# Sequence changes in a nanobody against a DUF4864 protein

The target is a DUF4864 domain-containing protein from Rhodobacterales.

Target sequence: MRFLKILAIVAVMNPLVAQAQVGDQARAYGALERTVLGQMEAFRDGDLTAAFEFASDDIQRYFGSPEVFGMMVARGFSMVVDPEDVTFLDNRPEGRSVWQKVLVKSKSGESFVLDYELVPDSEGWKINAVLPVPASGLSA

Starting nanobody, numbered sequentially rather than by an antibody scheme: QVQLVESGGGLVQPGGRLRLSCAASGFTFDIFSMQWYRQSPGTERELVAAIMQLSGRTDYGDSVKGRFTISRDNAKTTVYLEMNSLKPEDTATYYCSAKQFFARYWGRGTQVTVSS

Computed backbone of the complex, before any changes:
């Protein structure tokens, strides 16, 4: 039995032995991806306090409460509350931020590409923005 | 209707200075972070400077640190970029951007040319 230790490939640490896996399904999720997925899972669970804690300090101050934050997400970005499928695309650094593109398929079957801005803080990565990517941006 | 209008671009000699302004309207300016980006032909748009809406925290691209300063005036709904010690490499179209959690707006850009 072989185990693929993908964590060394994604982590900022030295490469570690990883169990063999096939294709992109075998890659370990890094801290950026776990942050995005953690917030989506918190939304799916109805845990607005947890979902709010994934947002940056500036975003938490702007919205003021987990309940206001959750309502705005549900009204404007319902595809991140209970997605059918999530695929991580390219990411890029920009200043202290990393922008992570995420392909989200809703339960209605509609697909969206979202650009997540992740910022570092003392507790790890936080989500500072979630912007739709227009179709022209995808083809360019 | 959202508008971001850049001004203050132009031609300048190396070592010179310019001040860009971006006048904003049609949205609640105080709750948006503001950025300056730049783009030269054949390159990707790059972050020059950013200023947060609430904390006022600033961030700069590595190539402009110590030379450029971003500031904002919420009463005038305007963001500024003070550019000192200009280099030919700073030649680009400079874009103002406003961002909050779910929305981003862009200006049309203003040209800065540093002669070499």
């Amino acid at each position: 039995m072989r185990f693929l230790k993908i964590l060394a490939i994604v982590a900022v640490m030295n490469p570690l032995v990883a169990q063999a896996q096939v294709g992109d399904q075998a890659r370990a999720y890094g801290a950026l991806e776990r942050t995005v997925l953690g917030q989506m899972e918190a939304f799916r669970d109805g845990d607005l306090t947890a979902a709010f804690e994934f947002a940056s300090d500036d975003i938490q101050r702007y919205f003021g409460s987990p309940e206001v934050f959750g309502m705005m997400v549900a009204r404007g970005f319902s595809m991140v509350v209970d997605p059918e499928d999530v695929t991580f695309l390219d990411n890029r650094p920009e200043g202290r931020s990393v922008w992570q593109k995420v392909l989200v398929k809703s339960k209605s079957g509609e697909s969206f590409v979202l650009d997540y801005e992740l910022v570092p803080d003392s507790e790890g990565w936080k989500i500072n923005a979630v912007l739709p990517v227009p179709a022209s941006g995808l083809s360019a | 209707q959202v508008q971001l209008v850049e001004s203050g671009g132009g031609l300048v000699q190396p070592g010179g200075r310019l001040r860009l302004s971006c006048a904003a309207s049609g949205f609640t300016f105080d709750i948006f972070s503001m950025q300056w980006y730049r783009q030269s032909p054949g390159t990707e748009r790059e972050l020059v400077a950013a200023i947060m809406q609430l904390s006022g925290r600033t961030d700069y691209g590595d190539s402009v640190k110590g030379r450029f300063t971003i500031s904002r005036d919420n009463a005038k709904t305007t963001v500024y970029l003070e550019m000192n010690s200009l280099k030919p490499e700073d030649t680009a179209t400079y874009y103002c951007s406003a961002k909050q959690f779910f929305a981003r707006y862009w200006g049309r850009g203003t040209q800065v040319t540093v002669s070499s």

All structures and outcomes here are computational predictions, not measurements.

## CDR2 and the target's R96 loop

Taken alone, D59E is predicted to bind less tightly than the starting design, which is the initial baseline. In CDR2, D59 rests against target R96 and hydrogen-bonds to its backbone, whereas the variant has no reliable pose. Glutamate keeps the charge, so its extra length may be what disturbs this arrangement.

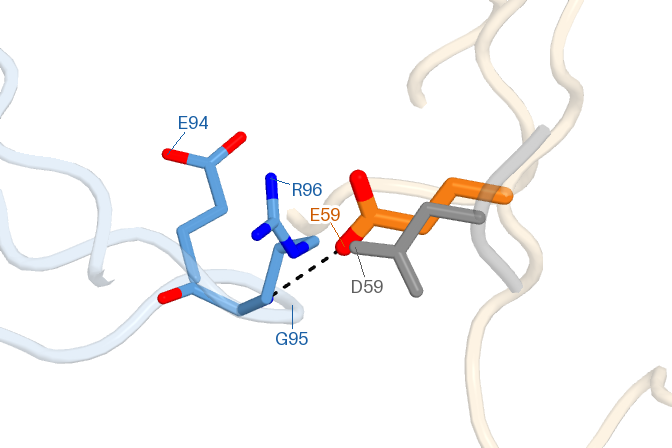
D59E beside target E94, G95 and R96, with the old side chain gray, the new one orange and target residues blue. Dashes in these pictures mark polar contacts in a single prediction; the discussion ignores those that don't recur across predictions.

## CDR3 and the other binding loops

Applied to this binder, F102Y is predicted to be detrimental. F102 in CDR3 lies against the nonpolar target residues V73, F77 and V130. The variant's placement is uncertain, but a hydroxyl could be costly to bury in such a patch without a hydrogen-bond partner.

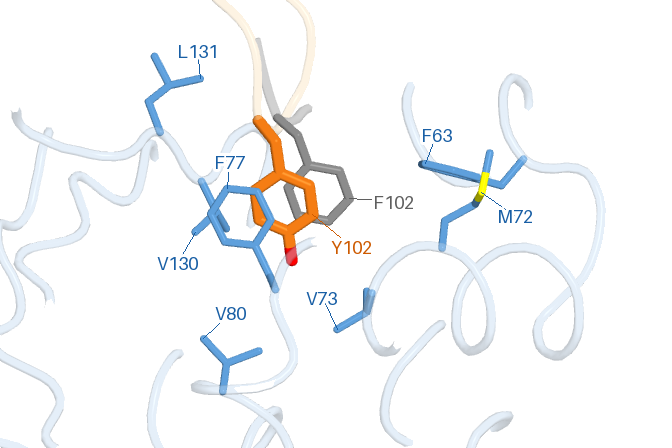
F102Y laid onto the earlier pose, with target residues including V73, F77 and V130.

The I31V/F102L trial yields a binder modelled as looser than the baseline. I31 in CDR1 touches target Y62, and both changes shrink a hydrophobic side chain at the interface. Reduced packing is a plausible cause, although no dependable pose emerges and neither change is isolated.

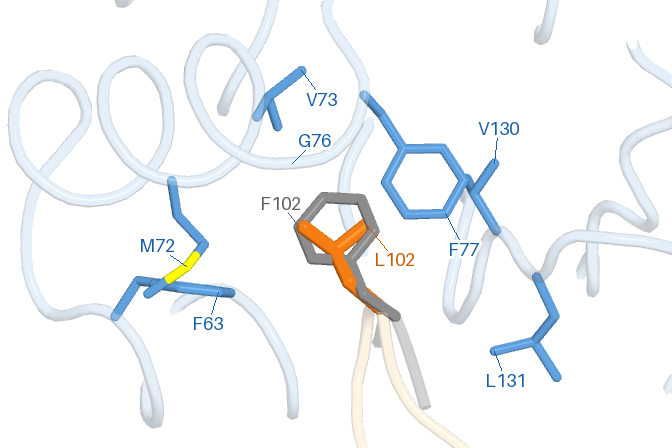
F102L near target residues including V73, F77 and V130.

R104T is computed to reduce affinity, so the starting design remains the baseline. R104 in CDR3 leans on target L131, and the variant cannot be placed reliably. Threonine may be too short to replace arginine's long aliphatic stem against this leucine.

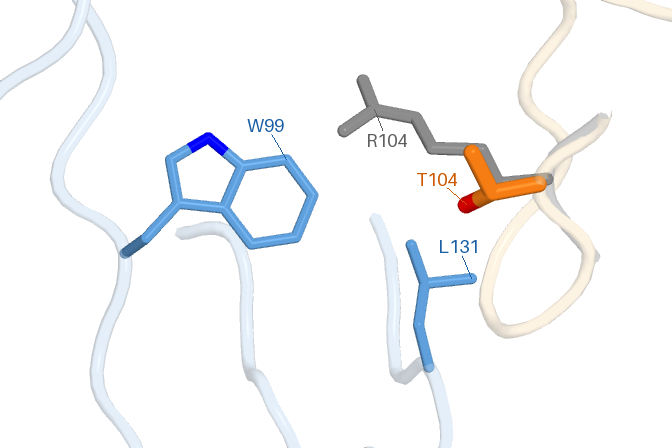
R104T laid onto the earlier pose, beside target W99 and L131.

For Q53M/F101V, the prediction is much better binding, and the pair joins the baseline. Position 53 in CDR2 makes no stable target contact before or after. F101 in CDR3 contacts target I59, F63, F69 and I127 through V130, with a backbone hydrogen bond to V130; the smaller V101 touches only target Y62 and F63.

Elsewhere, binder F32 gains contact with target D58, I59 and Y62, while binder I31 leaves Y62 and binder F102 leaves target V73. Valine may let the loops settle differently against the target helix, but neither change can be credited alone.

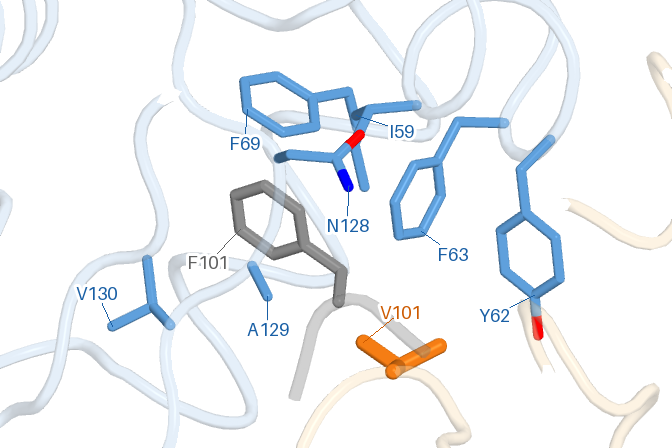
F101V with target residues including I59, Y62, F63 and V130.

V101G is a large predicted loss for binding. It removes the side chain that meets target Y62 and F63, and no trustworthy pose remains. Glycine probably both leaves these aromatic rings uncovered and makes CDR3 more flexible.

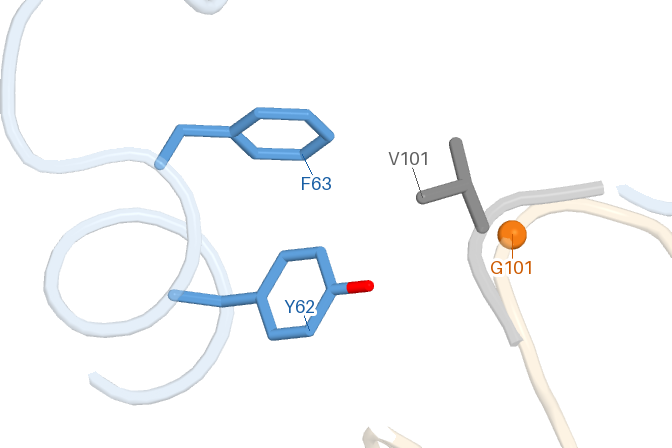
V101G laid onto the earlier pose, beside target Y62 and F63.

The R57H/K99Y variant is expected to bind far less tightly than the baseline. R57 in CDR2 forms a salt bridge with target D58, though it also sits near the like-charged target R96. K99 in CDR3 forms another with target E117. Neither replacement is reliably positive, so lost charge pairing may be responsible, but the new pose is uncertain and the two effects cannot be separated.

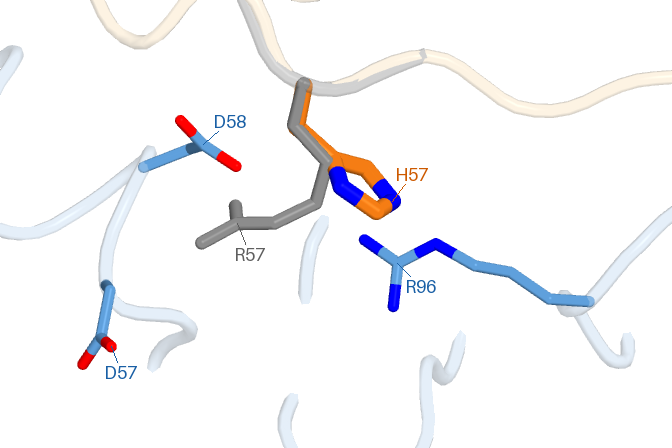
R57H laid onto the earlier pose, near target D57, D58 and R96.

## CDR1 and the target helix

In this binder, F32L is predicted to harm binding. F32 in CDR1 spans target D58, I59, Y62 and N128, whereas leucine reaches only Y62. Binder V101 also loses target Y62, although binder F102 regains target V73. In this pose, leucine appears unable to cover the surface that the ring does.

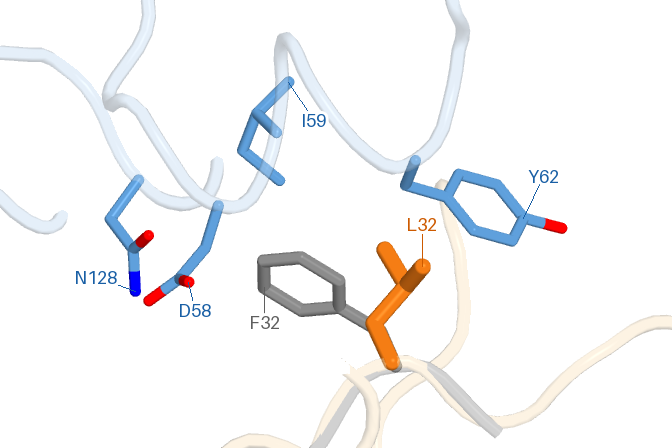
F32L with target D58, I59, Y62 and N128.

The I31G trial gives a binder modelled as tighter than the baseline, and the change is carried forward. By now I31 has no persistent target contact, and G31 only grazes target Y62. The larger differences lie elsewhere: binder F32 releases target D58, I59 and Y62, binder M53 settles against D58 and I59, and binder S55 gains a backbone hydrogen bond to D58. Removing bulk or adding flexibility in CDR1 may let CDR2 engage the helix more closely.

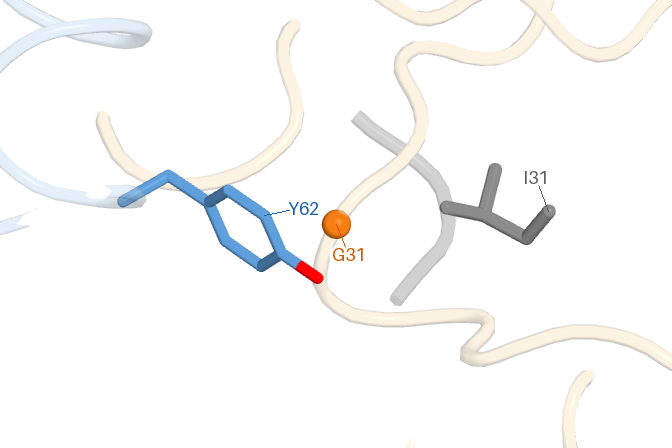
I31G near target Y62, with the old binder laid onto the new pose.

## CDR3 and CDR2 across the target's strand and helices

For V101S, the prediction is much worse binding. Serine keeps valine's contact with target F63 and the backbone hydrogen bond to target V130, which is present again in this baseline. However, binder M53 loses target I59, and binder S55 loses its backbone bond to target D58. A small polar group probably suits this nonpolar site poorly, with effects that extend to CDR2.

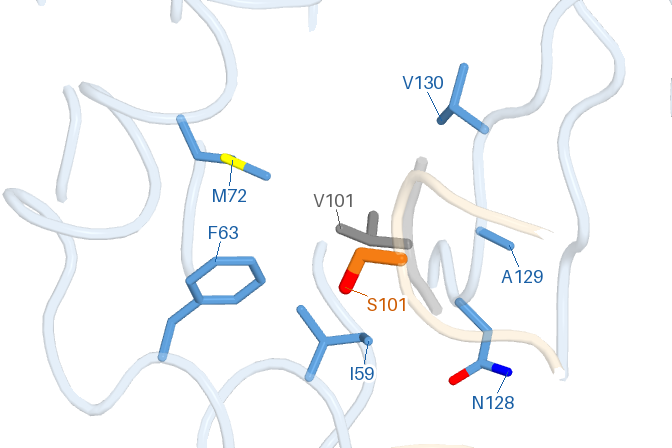
V101S with target residues including I59, F63 and V130.

S55N is a large computed loss for binding. S55 in CDR2 hydrogen-bonds to target D58 through both backbone and side chain, while asparagine merely brushes target D58 and R61. Binder M53 loses target D58 and I59, and binder L54 loses target Y62, though binder V101 picks up I59. Asparagine is also polar, so serine's advantage seems to be its precise fit.

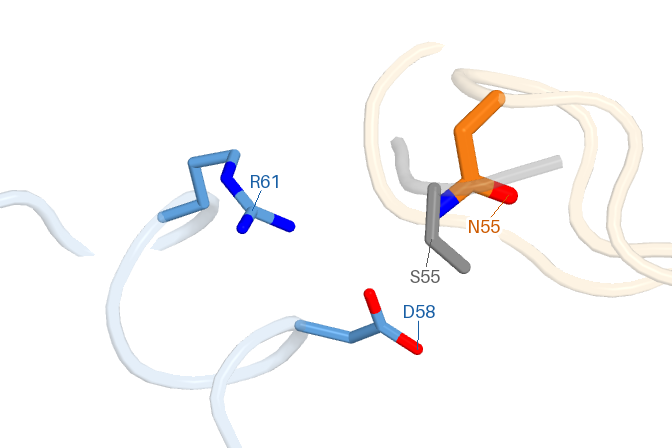
S55N beside target D58 and R61.

On its own, R104G is predicted to bind far less tightly than the baseline. The side chain lying against target L131 is gone, and the complex is no longer modelled with confidence. As with threonine, lost reach is a likely cause, perhaps compounded by a more mobile backbone.

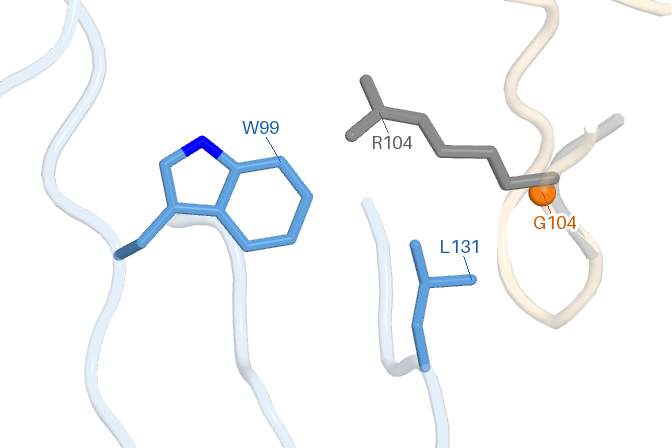
R104G near target W99 and L131.

Applied to the same baseline, R104K is predicted to be detrimental. Lysine preserves both the positive charge and the contact with target L131, so the contacts do not explain the result.

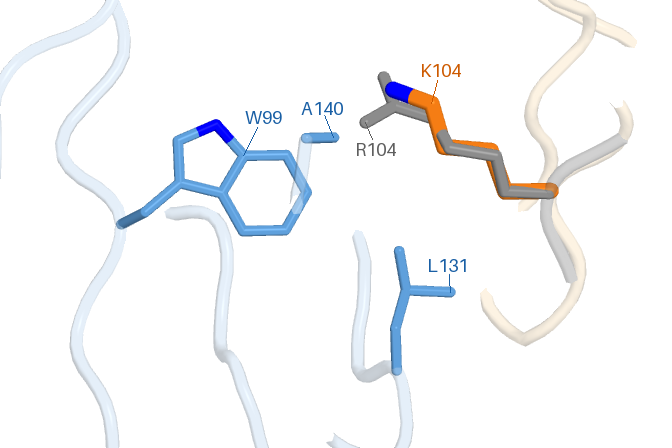
R104K with target W99, L131 and A140.

The F102S trial produces a binder modelled as far looser than the baseline. F102 here contacts target M72, V73, F77 and V130, and the serine variant has no reliable placement. Together with the tyrosine result, this suggests that the patch prefers a side chain that is both large and nonpolar.

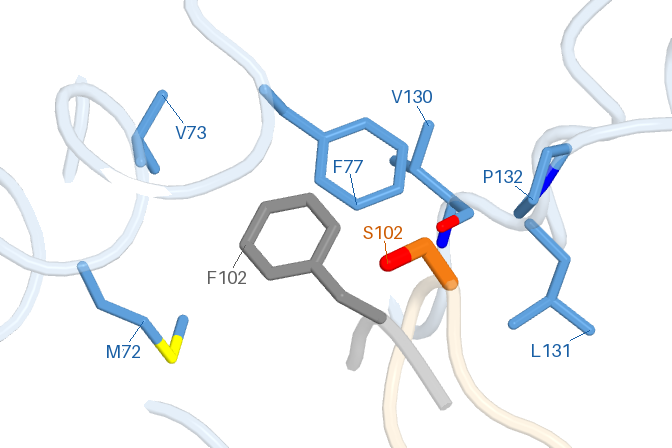
F102S laid onto the earlier pose, with target residues including M72, V73, F77 and V130.

## CDR2 and the target helix

L54F/R57P is computed to reduce affinity sharply. L54 touches target R61 and Y62, while phenylalanine retains only R61. Proline removes the positive charge near target R96 but makes no lasting contact. Binder S55 loses its hydrogen bonds to target D58, and target I59 passes from binder M53 to binder V101. Proline's constrained backbone could distort CDR2, but either change may be responsible.

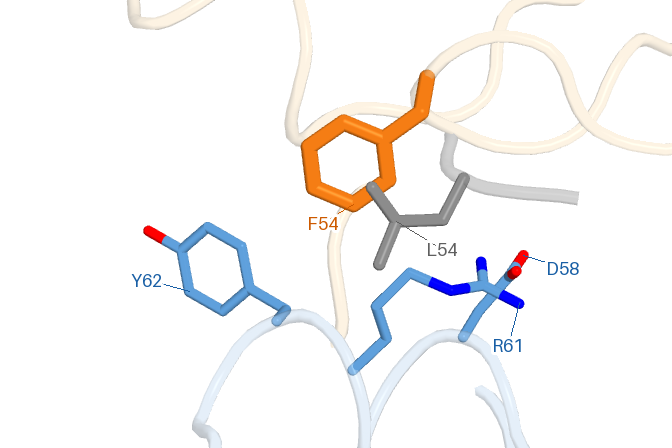
L54F beside target D58, R61 and Y62.

For L54Y, the prediction is better binding, and the variant becomes the baseline. Tyrosine keeps leucine's contacts with target R61 and Y62 and adds both packing and a backbone hydrogen bond to target D58. Target I59 again passes from binder M53 to binder V101. A broad ring with a polar tip plausibly suits this partly charged surface, though the hydroxyl's role is unresolved because phenylalanine appears only alongside R57P.

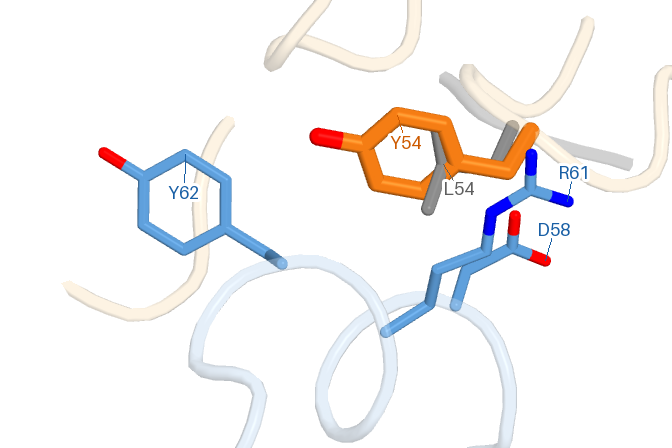
L54Y beside target D58, R61 and Y62.

S55G/A103M is a large predicted loss for binding. Position 103 in CDR3 only skims target L131 with either side chain. G55 lacks serine's hydrogen bonds to target D58, and binder Y54 loses its hold on target D58 and Y62. These losses point toward S55G, in line with S55N, but the trial does not isolate it.

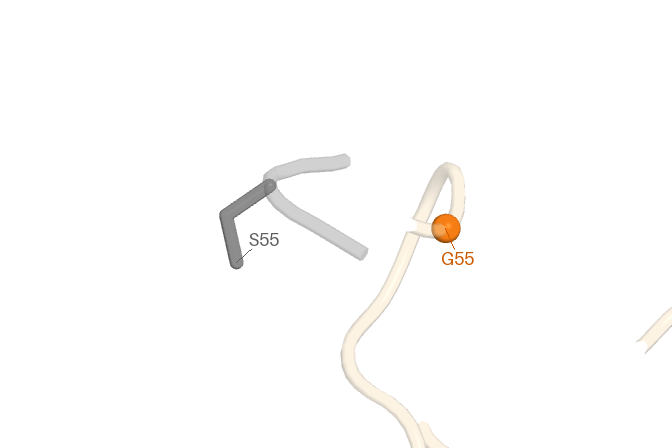
S55G with the old binder laid onto the new pose and no target residue close enough to draw.

## The whole interface

The best design carries I31G/Q53M/L54Y/F101V. Its interface is confidently modelled, and it is predicted to bind far better than the starting nanobody.

Final sequence: QVQLVESGGGLVQPGGRLRLSCAASGFTFDGFSMQWYRQSPGTERELVAAIMMYSGRTDYGDSVKGRFTISRDNAKTTVYLEMNSLKPEDTATYYCSAKQVFARYWGRGTQVTVSS

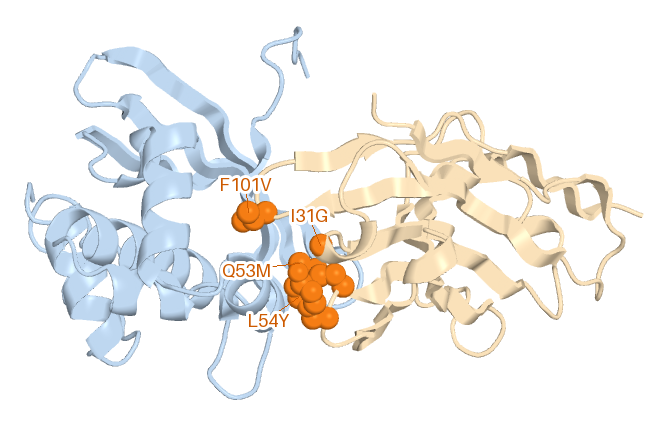
The final complex, with the target pale blue, the binder pale orange and side chains that differ from the start as orange spheres.

In CDR2, the predictions favor a close fit around target D58, with binder M52 and M53 against it, a tyrosine at 54 that also covers target R61 and Y62, and a small hydrogen-bonding serine at 55. Aspartate is preferred to glutamate at binder position 59, beside target R96. Glycine at 31 in CDR1 appears to help indirectly.

In CDR3, they favor a compact hydrophobic residue at 101 against target I59 and F63, phenylalanine at 102 against target V73, F77 and V130, and arginine at 104 against target L131. Binder K99 pairs with target E117, binder Q100 touches target Y62, and framework Y37 and L47 meet target E94, although no trial tests these individually.

The predictions disfavor glycine or serine at 101, hydroxyl-bearing residues at 102, shorter side chains at 104, and changes that break the hydrogen bonds between CDR2 and target D58.